Interviewer: The target is a hemerythrin domain-containing protein from Ferrovibrio sp.: MSATERYRLHHIELDALFDRVHHSLHNTAGESWARDLTRLLAEFTSRLSTHLSVEDHTLYPTLLAAGDRNLATMATRYQNEMGDLYKSYMEFWQRWRTSGALHREIDRFLPEARQIFARLRARIEREDRELYPLADQVLG

The starting nanobody is: QVQLVESGGGLVRTGGSLRLSCAASGSSFRILRFKWYRQAPGLQREWIATIYSSGRIRYASSVEGRFTGSRENEETVYLYLNNLEPEDTAVYYCEVWVIEEFDSYWGQGTQVTVSS

Predicted starting complex, target first:
Amino acid sequence: MSATERYRLHHIELDALFDRVHHSLHNTAGESWARDLTRLLAEFTSRLSTHLSVEDHTLYPTLLAAGDRNLATMATRYQNEMGDLYKSYMEFWQRWRTSGALHREIDRFLPEARQIFARLRARIEREDRELYPLADQVLG
Amino acid sequence: QVQLVESGGGLVRTGGSLRLSCAASGSSFRILRFKWYRQAPGLQREWIATIYSSGRIRYASSVEGRFTGSRENEETVYLYLNNLEPEDTAVYYCEVWVIEEFDSYWGQGTQVTVSS
């Protein structure tokens, strides 16, 4: 089992939630749309927060202590970038956590949602393609 | 700005095989994943397979074991349809997700017709 397998499994779970959010943002018809999306966003927020907490407490300290300069540099940059992105996500979540807010300001909500989820997904993809392979190479 | 071209459809007898392809073109983006769908007349679009940027592939249970996906490169994927049955008759669509967008692009589809 590779050093990053646990975190890749978390990404698979998040990816399924990304797919469900994508579908909801493109299918806004229906009386229950806002309520269902609000519940989905709460689930995504919980899974994202848990995943990031595990990364911050276990993965990143391990990467920084591994004794490889390139890995430590990349890990530091990735951790700082995700911290800033997570703050932006939590502000988004606070604005949109109720179905009433979604209904009132759907034209503001949709572009904000597309932007923040694109940023999150791109960042997670960079971990899978860049950080995790280097970590597995260094840690074995 | 992504253009998708599906190809490889056609008429085939029950038990036959086809290879579908999906080629993405365009600049200034990276493909996150390819997804295959099909839609028979009068039915809702059905997801069949997802080919991830990592090379991992997931299949719908309705086609697992008969259909095999593959990724030739970052812009081209295949779907091998084996042991085809009349119920596999549908227009097969490719969808791509790009890394920098939370949106998707679709091709126009390729018709697969399976005769008894």
């Amino acid at each position: 089992m590779s050093a990053t397998e646990r975190y890749r499994l978390h990404h698979i779970e998040l990816d399924a939630l990304f797919d469900r959010v994508h579908h909801s943002l493109h299918n806004t018809a229906g009386e229950s749309w806002a309520r269902d999306l609000t519940r989905l966003l709460a689930e995504f927020t919980s899974r994202l927060s848990t995943h990031l907490s595990v990364e911050d407490h276990t993965l990143y300290p391990t990467l920084l202590a591994a004794g490889d300069r390139n890995l430590a540099t990349m890990a530091t940059r990735y951790q700082n970038e995700m911290g800033d992105l997570y703050k932006s996500y939590m502000e988004f979540w606070q604005r949109w956590r109720t179905s009433g807010a979604l209904h009132r300001e759907i034209d503001r909500f949709l572009p904000e949602a597309r932007q923040i989820f694109a940023r999150l997904r791109a960042r997670i993809e960079r971990e899978d393609r860049e950080l995790y392979p280097l970590a597995d190479q260094v840690l074995g | 700005q992504v253009q998708l071209v599906e190809s490889g459809g056609g008429l085939v007898r029950t038990g036959g095989s086809l290879r579908l392809s999906c080629a993405a073109s365009g600049s200034s983006f990276r493909i996150l994943r390819f997804k295959w769908y099909r839609q028979a007349p009068g039915l809702q679009r059905e997801w069949i397979a997802t080919i991830y940027s990592s090379g991992r592939i997931r299949y719908a249970s309705s086609v697992e074991g008969r259909f095999t996906g593959s990724r030739e490169n970052e812009e081209t994927v295949y779907l091998y349809l084996n042991n085809l049955e009349p119920e596999d008759t549908a227009v097969y669509y490719c969808e791509v997700w790009v890394i920098e967008e939370f949106d998707s692009y679709w091709g126009q589809g390729t018709q697969v017709t399976v005769s008894s």

Designer: All structures and outcomes here are computed predictions, and none has been confirmed by experiment.

Interviewer: Numbering each chain sequentially, what does W97→Q in the binder's CDR3 do?

Designer: It is predicted to strengthen binding greatly and becomes the current lead. Tryptophan lies against target D19, H22 and R121. Glutamine keeps only R121, which binder R33 now also touches. A slimmer, neutral polar side chain may suit this charged patch better.

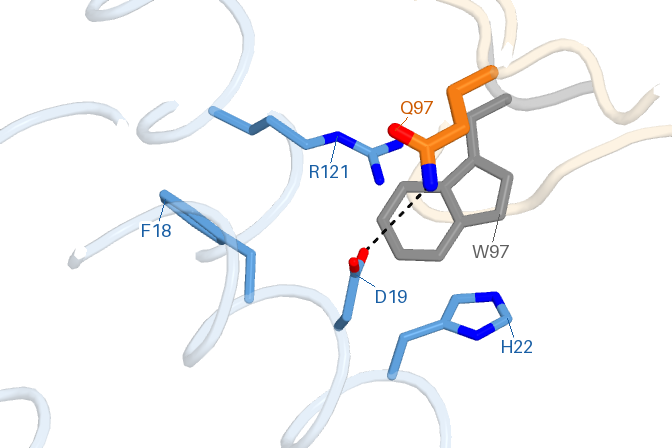
W97→Q beside target F18, D19, H22 and R121, with the old side chain gray, the new one orange and target residues blue. Here and below, any dashes link polar atoms that lie close in one sampled model; some don't hold up in repeat predictions, and the text doesn't count them.

Interviewer: And R56→H, in CDR2?

Designer: That variant is inferior by the score. Histidine removes a positive charge near target R8 but finds no stable contact. Binder Y52 also loses its hydrogen bond to target D15, which may outweigh any relief from repulsion.

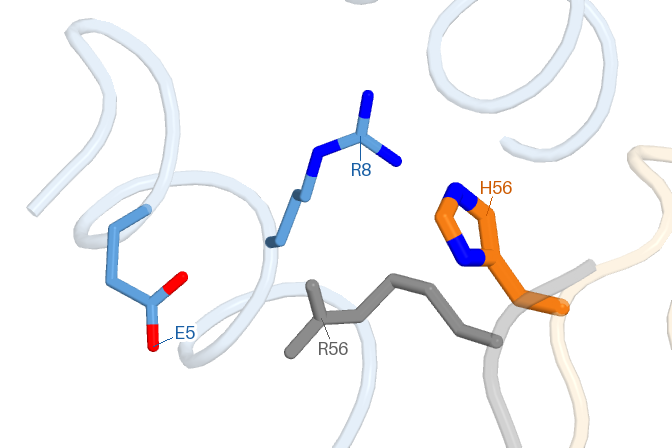
R56→H with target E5 and R8.

Interviewer: What about S104→N in CDR3?

Designer: The score is essentially unchanged, so the current lead stays. Serine grazes target H22, and asparagine rests against it more fully, to no evident benefit.

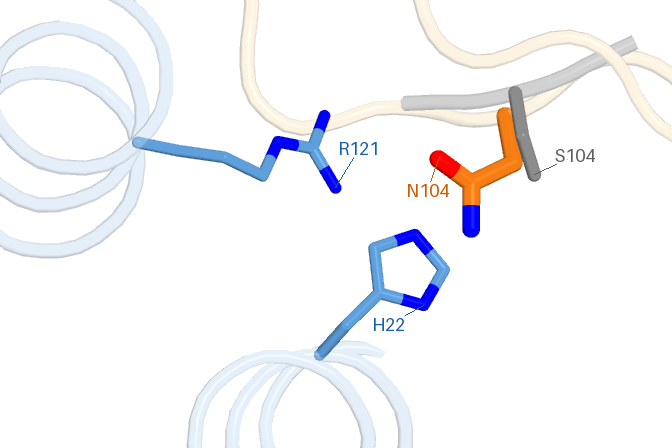
S104→N with target H22 and R121.

Interviewer: How does F102→D, in the same loop, fare?

Designer: It is computed to be highly unfavorable. Phenylalanine nestles among target F18, V21, H22, L25, R114, F117, A118 and R121. The aspartate variant cannot be placed reliably, probably because a short, charged group cannot replace a ring in this largely nonpolar pocket between helices.

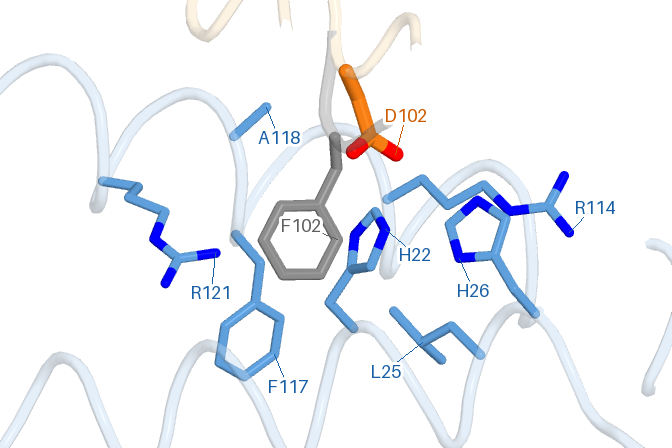
F102→D with target H22, L25, H26, R114, F117, A118 and R121.

Interviewer: What happens with S53→E in CDR2?

Designer: Binding is predicted to weaken sharply. Serine hydrogen-bonds to target E125 through both backbone and side chain. Glutamate trades those bonds for a salt bridge with target R129, while binder R30 comes near that same positive residue. The bridge seems a poor replacement.

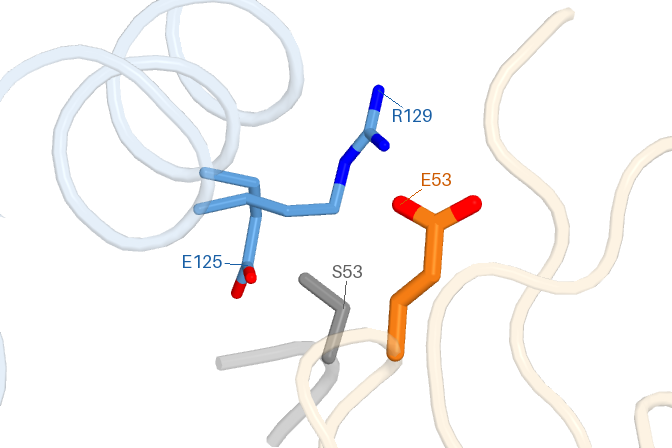
S53→E with target E125 and R129.

Interviewer: And next door, S54→N?

Designer: It is computed to be unfavorable. Serine brushes target E125, D128 and R129, whereas asparagine holds no lasting contact, and the bond from binder Y52 to target D15 disappears. The larger residue may disturb how the loop sits.

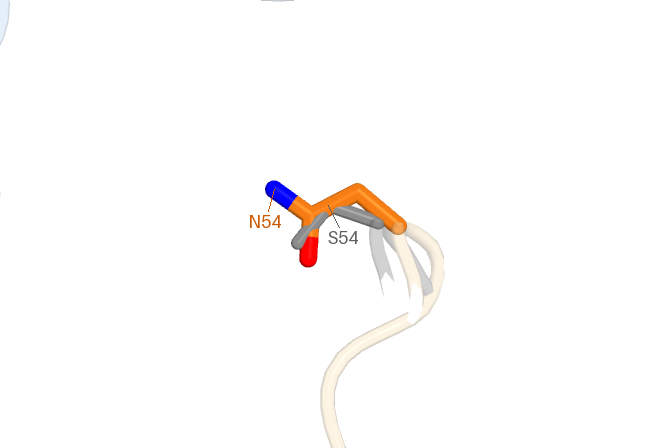
S54→N, with the old binder overlaid on the new pose and no target residue near enough to draw.

Interviewer: What does S53→T do?

Designer: By the score, it is inferior to the current lead. Threonine retains a hydrogen bond to target E125 but loses serine's backbone bond and close fit, and binder R33 loses its salt bridge to E125. The added methyl group may crowd the site.

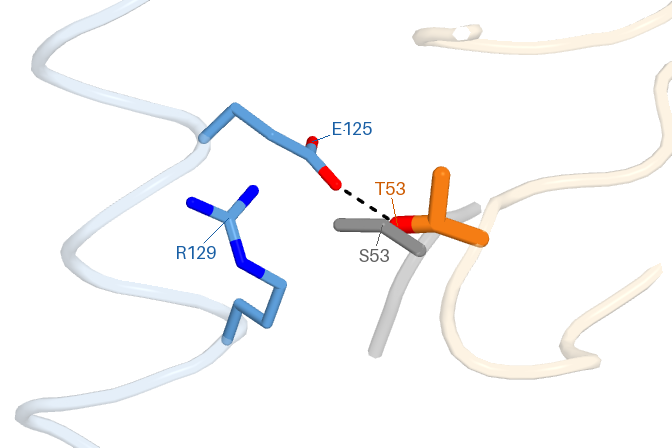
S53→T with target E125 and R129.

Interviewer: How about F102→Y?

Designer: This substitution is predicted to weaken binding. Tyrosine keeps phenylalanine's neighbors and adds a hydrogen bond to the backbone of target F18. The contacts alone don't explain the decline, though burying a hydroxyl may cost more than that bond repays.

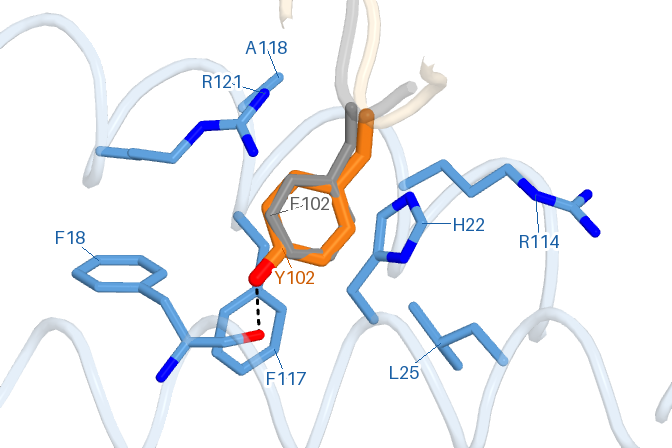
F102→Y with target F18, H22, L25, R114, F117, A118 and R121.

Interviewer: And R56→F?

Designer: The computed effect is unfavorable. Like histidine, phenylalanine removes the charge near target R8 without settling on the target, although binder R58 gains a salt bridge to target D15. Why arginine beats both replacements is unclear from the contacts.

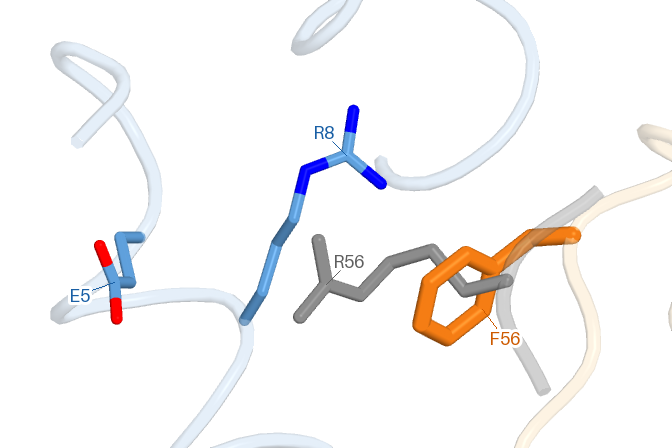
R56→F with target E5 and R8.

Interviewer: What comes of S53→Q?

Designer: It is inferior by the score. Glutamine only skims target E125, without serine's hydrogen bonds. Binder R33 also loses contact with target R121, and binder R58 with target I12. Every replacement tried here is larger and loses the backbone bond, suggesting that serine's small size matters.

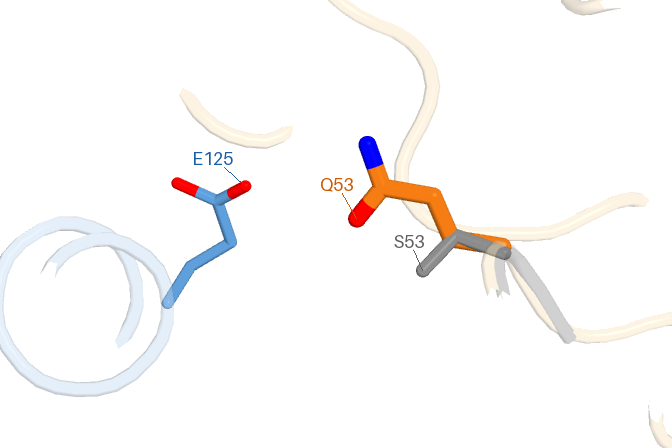
S53→Q with target E125, the old binder overlaid on the new pose.

Interviewer: What about R58→W in CDR2?

Designer: It is computed to be about neutral and is not kept. Arginine touches target I12, while tryptophan covers L9 as well, and binder K35 gains a salt bridge to target D15. More contact need not mean a better design.

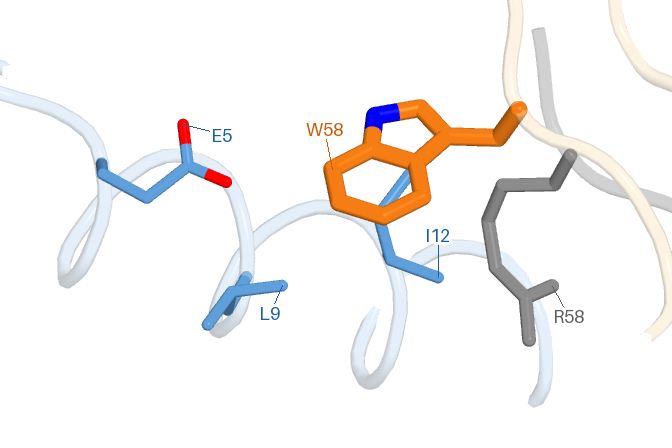
R58→W with target E5, L9 and I12.

Interviewer: And S104→E?

Designer: Predicted binding is about the same, so serine stays. Glutamate sits more firmly against target H22. Binder I31, K35 and S53 gain contacts with target E125, D15 and R129 respectively, but binder L32 leaves target R121 and E125, and binder R33 also leaves R121. These changes may cancel.

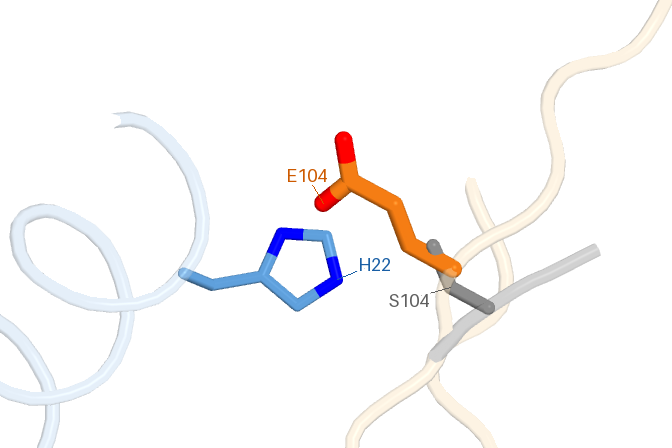
S104→E with target H22.

Interviewer: What does D103→G do in CDR3?

Designer: This variant is superior by the score and becomes the current lead, retaining Q97. Aspartate's hydrogen bond to target H26 gives way to a glycine backbone bond to target R121. The backbone of binder V98 also bonds to R121, while binder I99 meets target A122 and binder S104 meets target H22. Glycine's flexibility may let the loop settle closer.

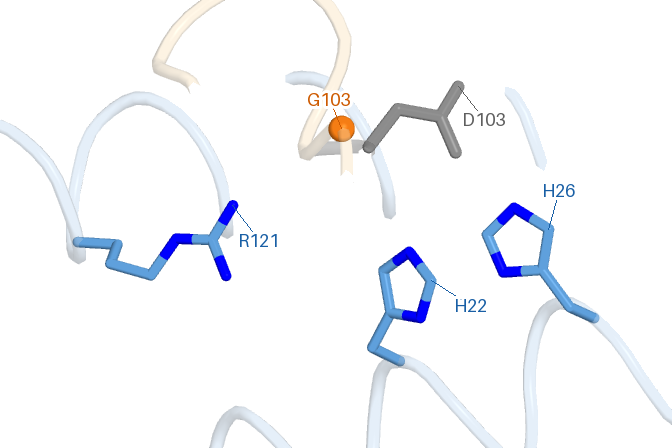
D103→G with target H22, H26 and R121.

Interviewer: And E101→D, in the same loop?

Designer: It is computed to be favorable and joins the current lead. Glutamate hardly reaches target R114, whereas aspartate forms a salt bridge and a backbone hydrogen bond with it. The pose shifts: binder R33 and Y52 gain contacts with target D19, including a hydrogen bond from Y52. Binder L32 leaves target A122 and E125, and the R33 bridge to E125 breaks. The shorter acid may place its charge better.

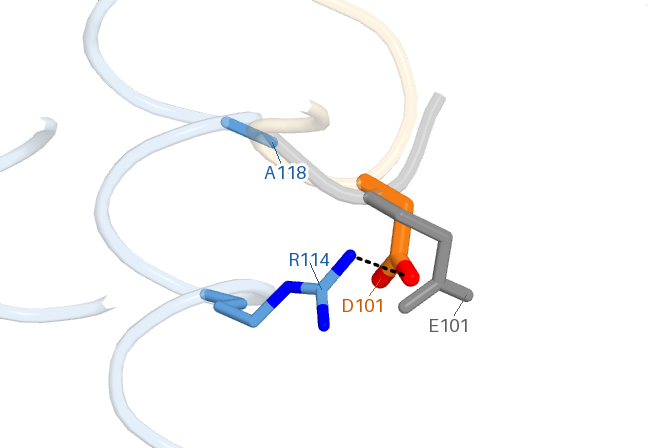
E101→D with target R114 and A118.

Interviewer: How does Q97→D fare?

Designer: It is far inferior by the score. In the current lead, glutamine rests on target H22. Aspartate forms a salt bridge with target R121 but sits near the negative target D19. The pose shifts, and binder R33 and Y52 lose their newly gained D19 contacts. Repulsion plausibly outweighs the bridge.

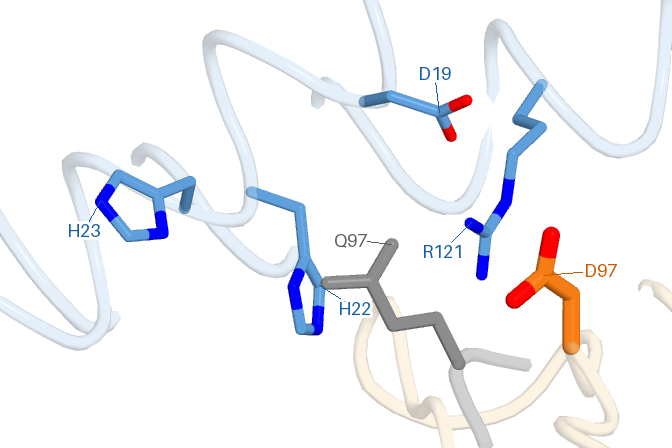
Q97→D with target D19, H22, H23 and R121.

Interviewer: What about S54→R?

Designer: It is predicted to weaken binding greatly. Serine now lightly touches target I12, while arginine brings a positive charge near target R8. Repulsion may contribute, and the asparagine result suggests that size matters too.

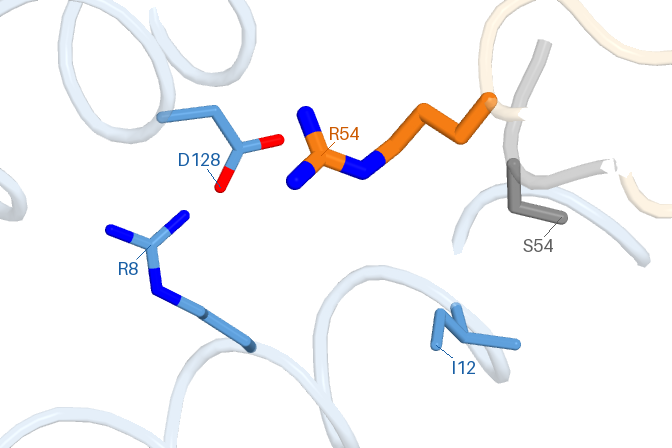
S54→R with target R8, I12 and D128.

Interviewer: And Q97→E?

Designer: The computed effect is strongly unfavorable. Like aspartate, glutamate exchanges the contact with target H22 for a bridge to R121 and an approach to D19. Again the pose moves, costing binder R33 and Y52 contacts with D19. Since glutamate and glutamine are nearly the same size, charge is the likely cause.

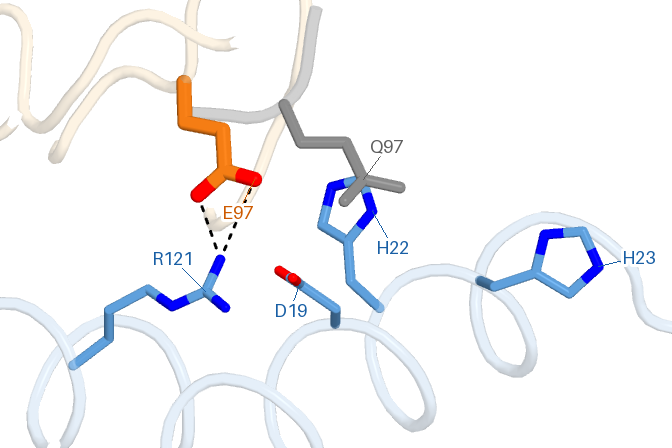
Q97→E with target D19, H22, H23 and R121.

Interviewer: What does L32→F do in CDR1?

Designer: By the score, it is far inferior. Both side chains lean on target R121. Binder R33 gains a hydrogen bond to the backbone of target D15, and binder Q97 one to target H22, but binder Y52 loses its hold on target D19. The bulkier ring may unsettle the surrounding fit.

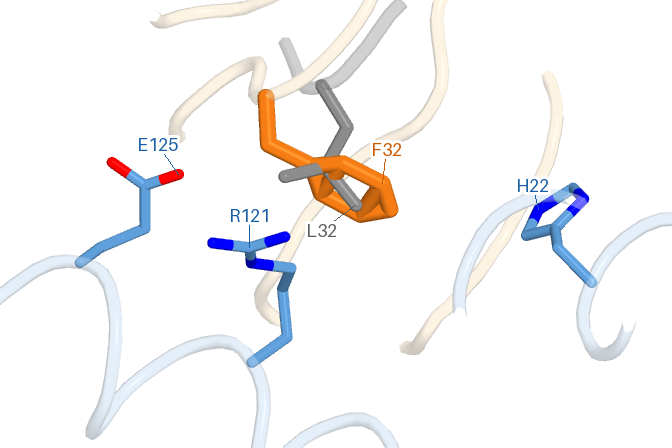
L32→F with target H22, R121 and E125.

Interviewer: Which design is best overall?

Designer: The one carrying W97→Q, D103→G and E101→D, which is far superior to the start by the score and has a confidently predicted interface: QVQLVESGGGLVRTGGSLRLSCAASGSSFRILRFKWYRQAPGLQREWIATIYSSGRIRYASSVEGRFTGSRENEETVYLYLNNLEPEDTAVYYCEVQVIEDFGSYWGQGTQVTVSS

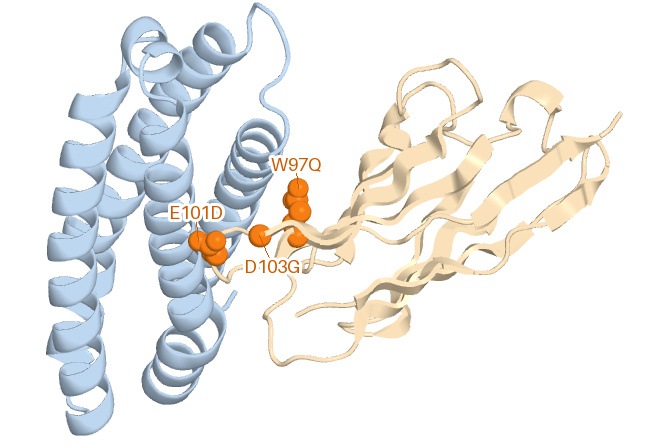
The final complex, with the target pale blue, the binder pale orange and side chains that differ from the start as orange spheres.

Interviewer: What does this target want from a binder?

Designer: The predictions favor a nonpolar aromatic anchor, binder F102, in the pocket around target F18, V21, L25 and F117. Flanking it, they favor a short acid at 101 for target R114 and glycine at 103, with neutral glutamine at 97 against target H22.

Around that core, binder R33 and K35 pair with target D15 and D19, binder Y52 hydrogen-bonds to D19, binder I99 lies along target R121, A122 and E125, and the binder's framework E74 pairs with target R129. These positions are not varied, so their roles rest on modelled contacts alone.

Elsewhere in the binder, the predictions favor keeping leucine at 32, small serines at 53 and 54, and arginine at 56, while the substitutions tried at 58 and 104 make little difference. They disfavor an acid at 97, an acid or added hydroxyl at 102, and extra bulk at 32, 53 or 54, even when a new salt bridge or hydrogen bond comes with it.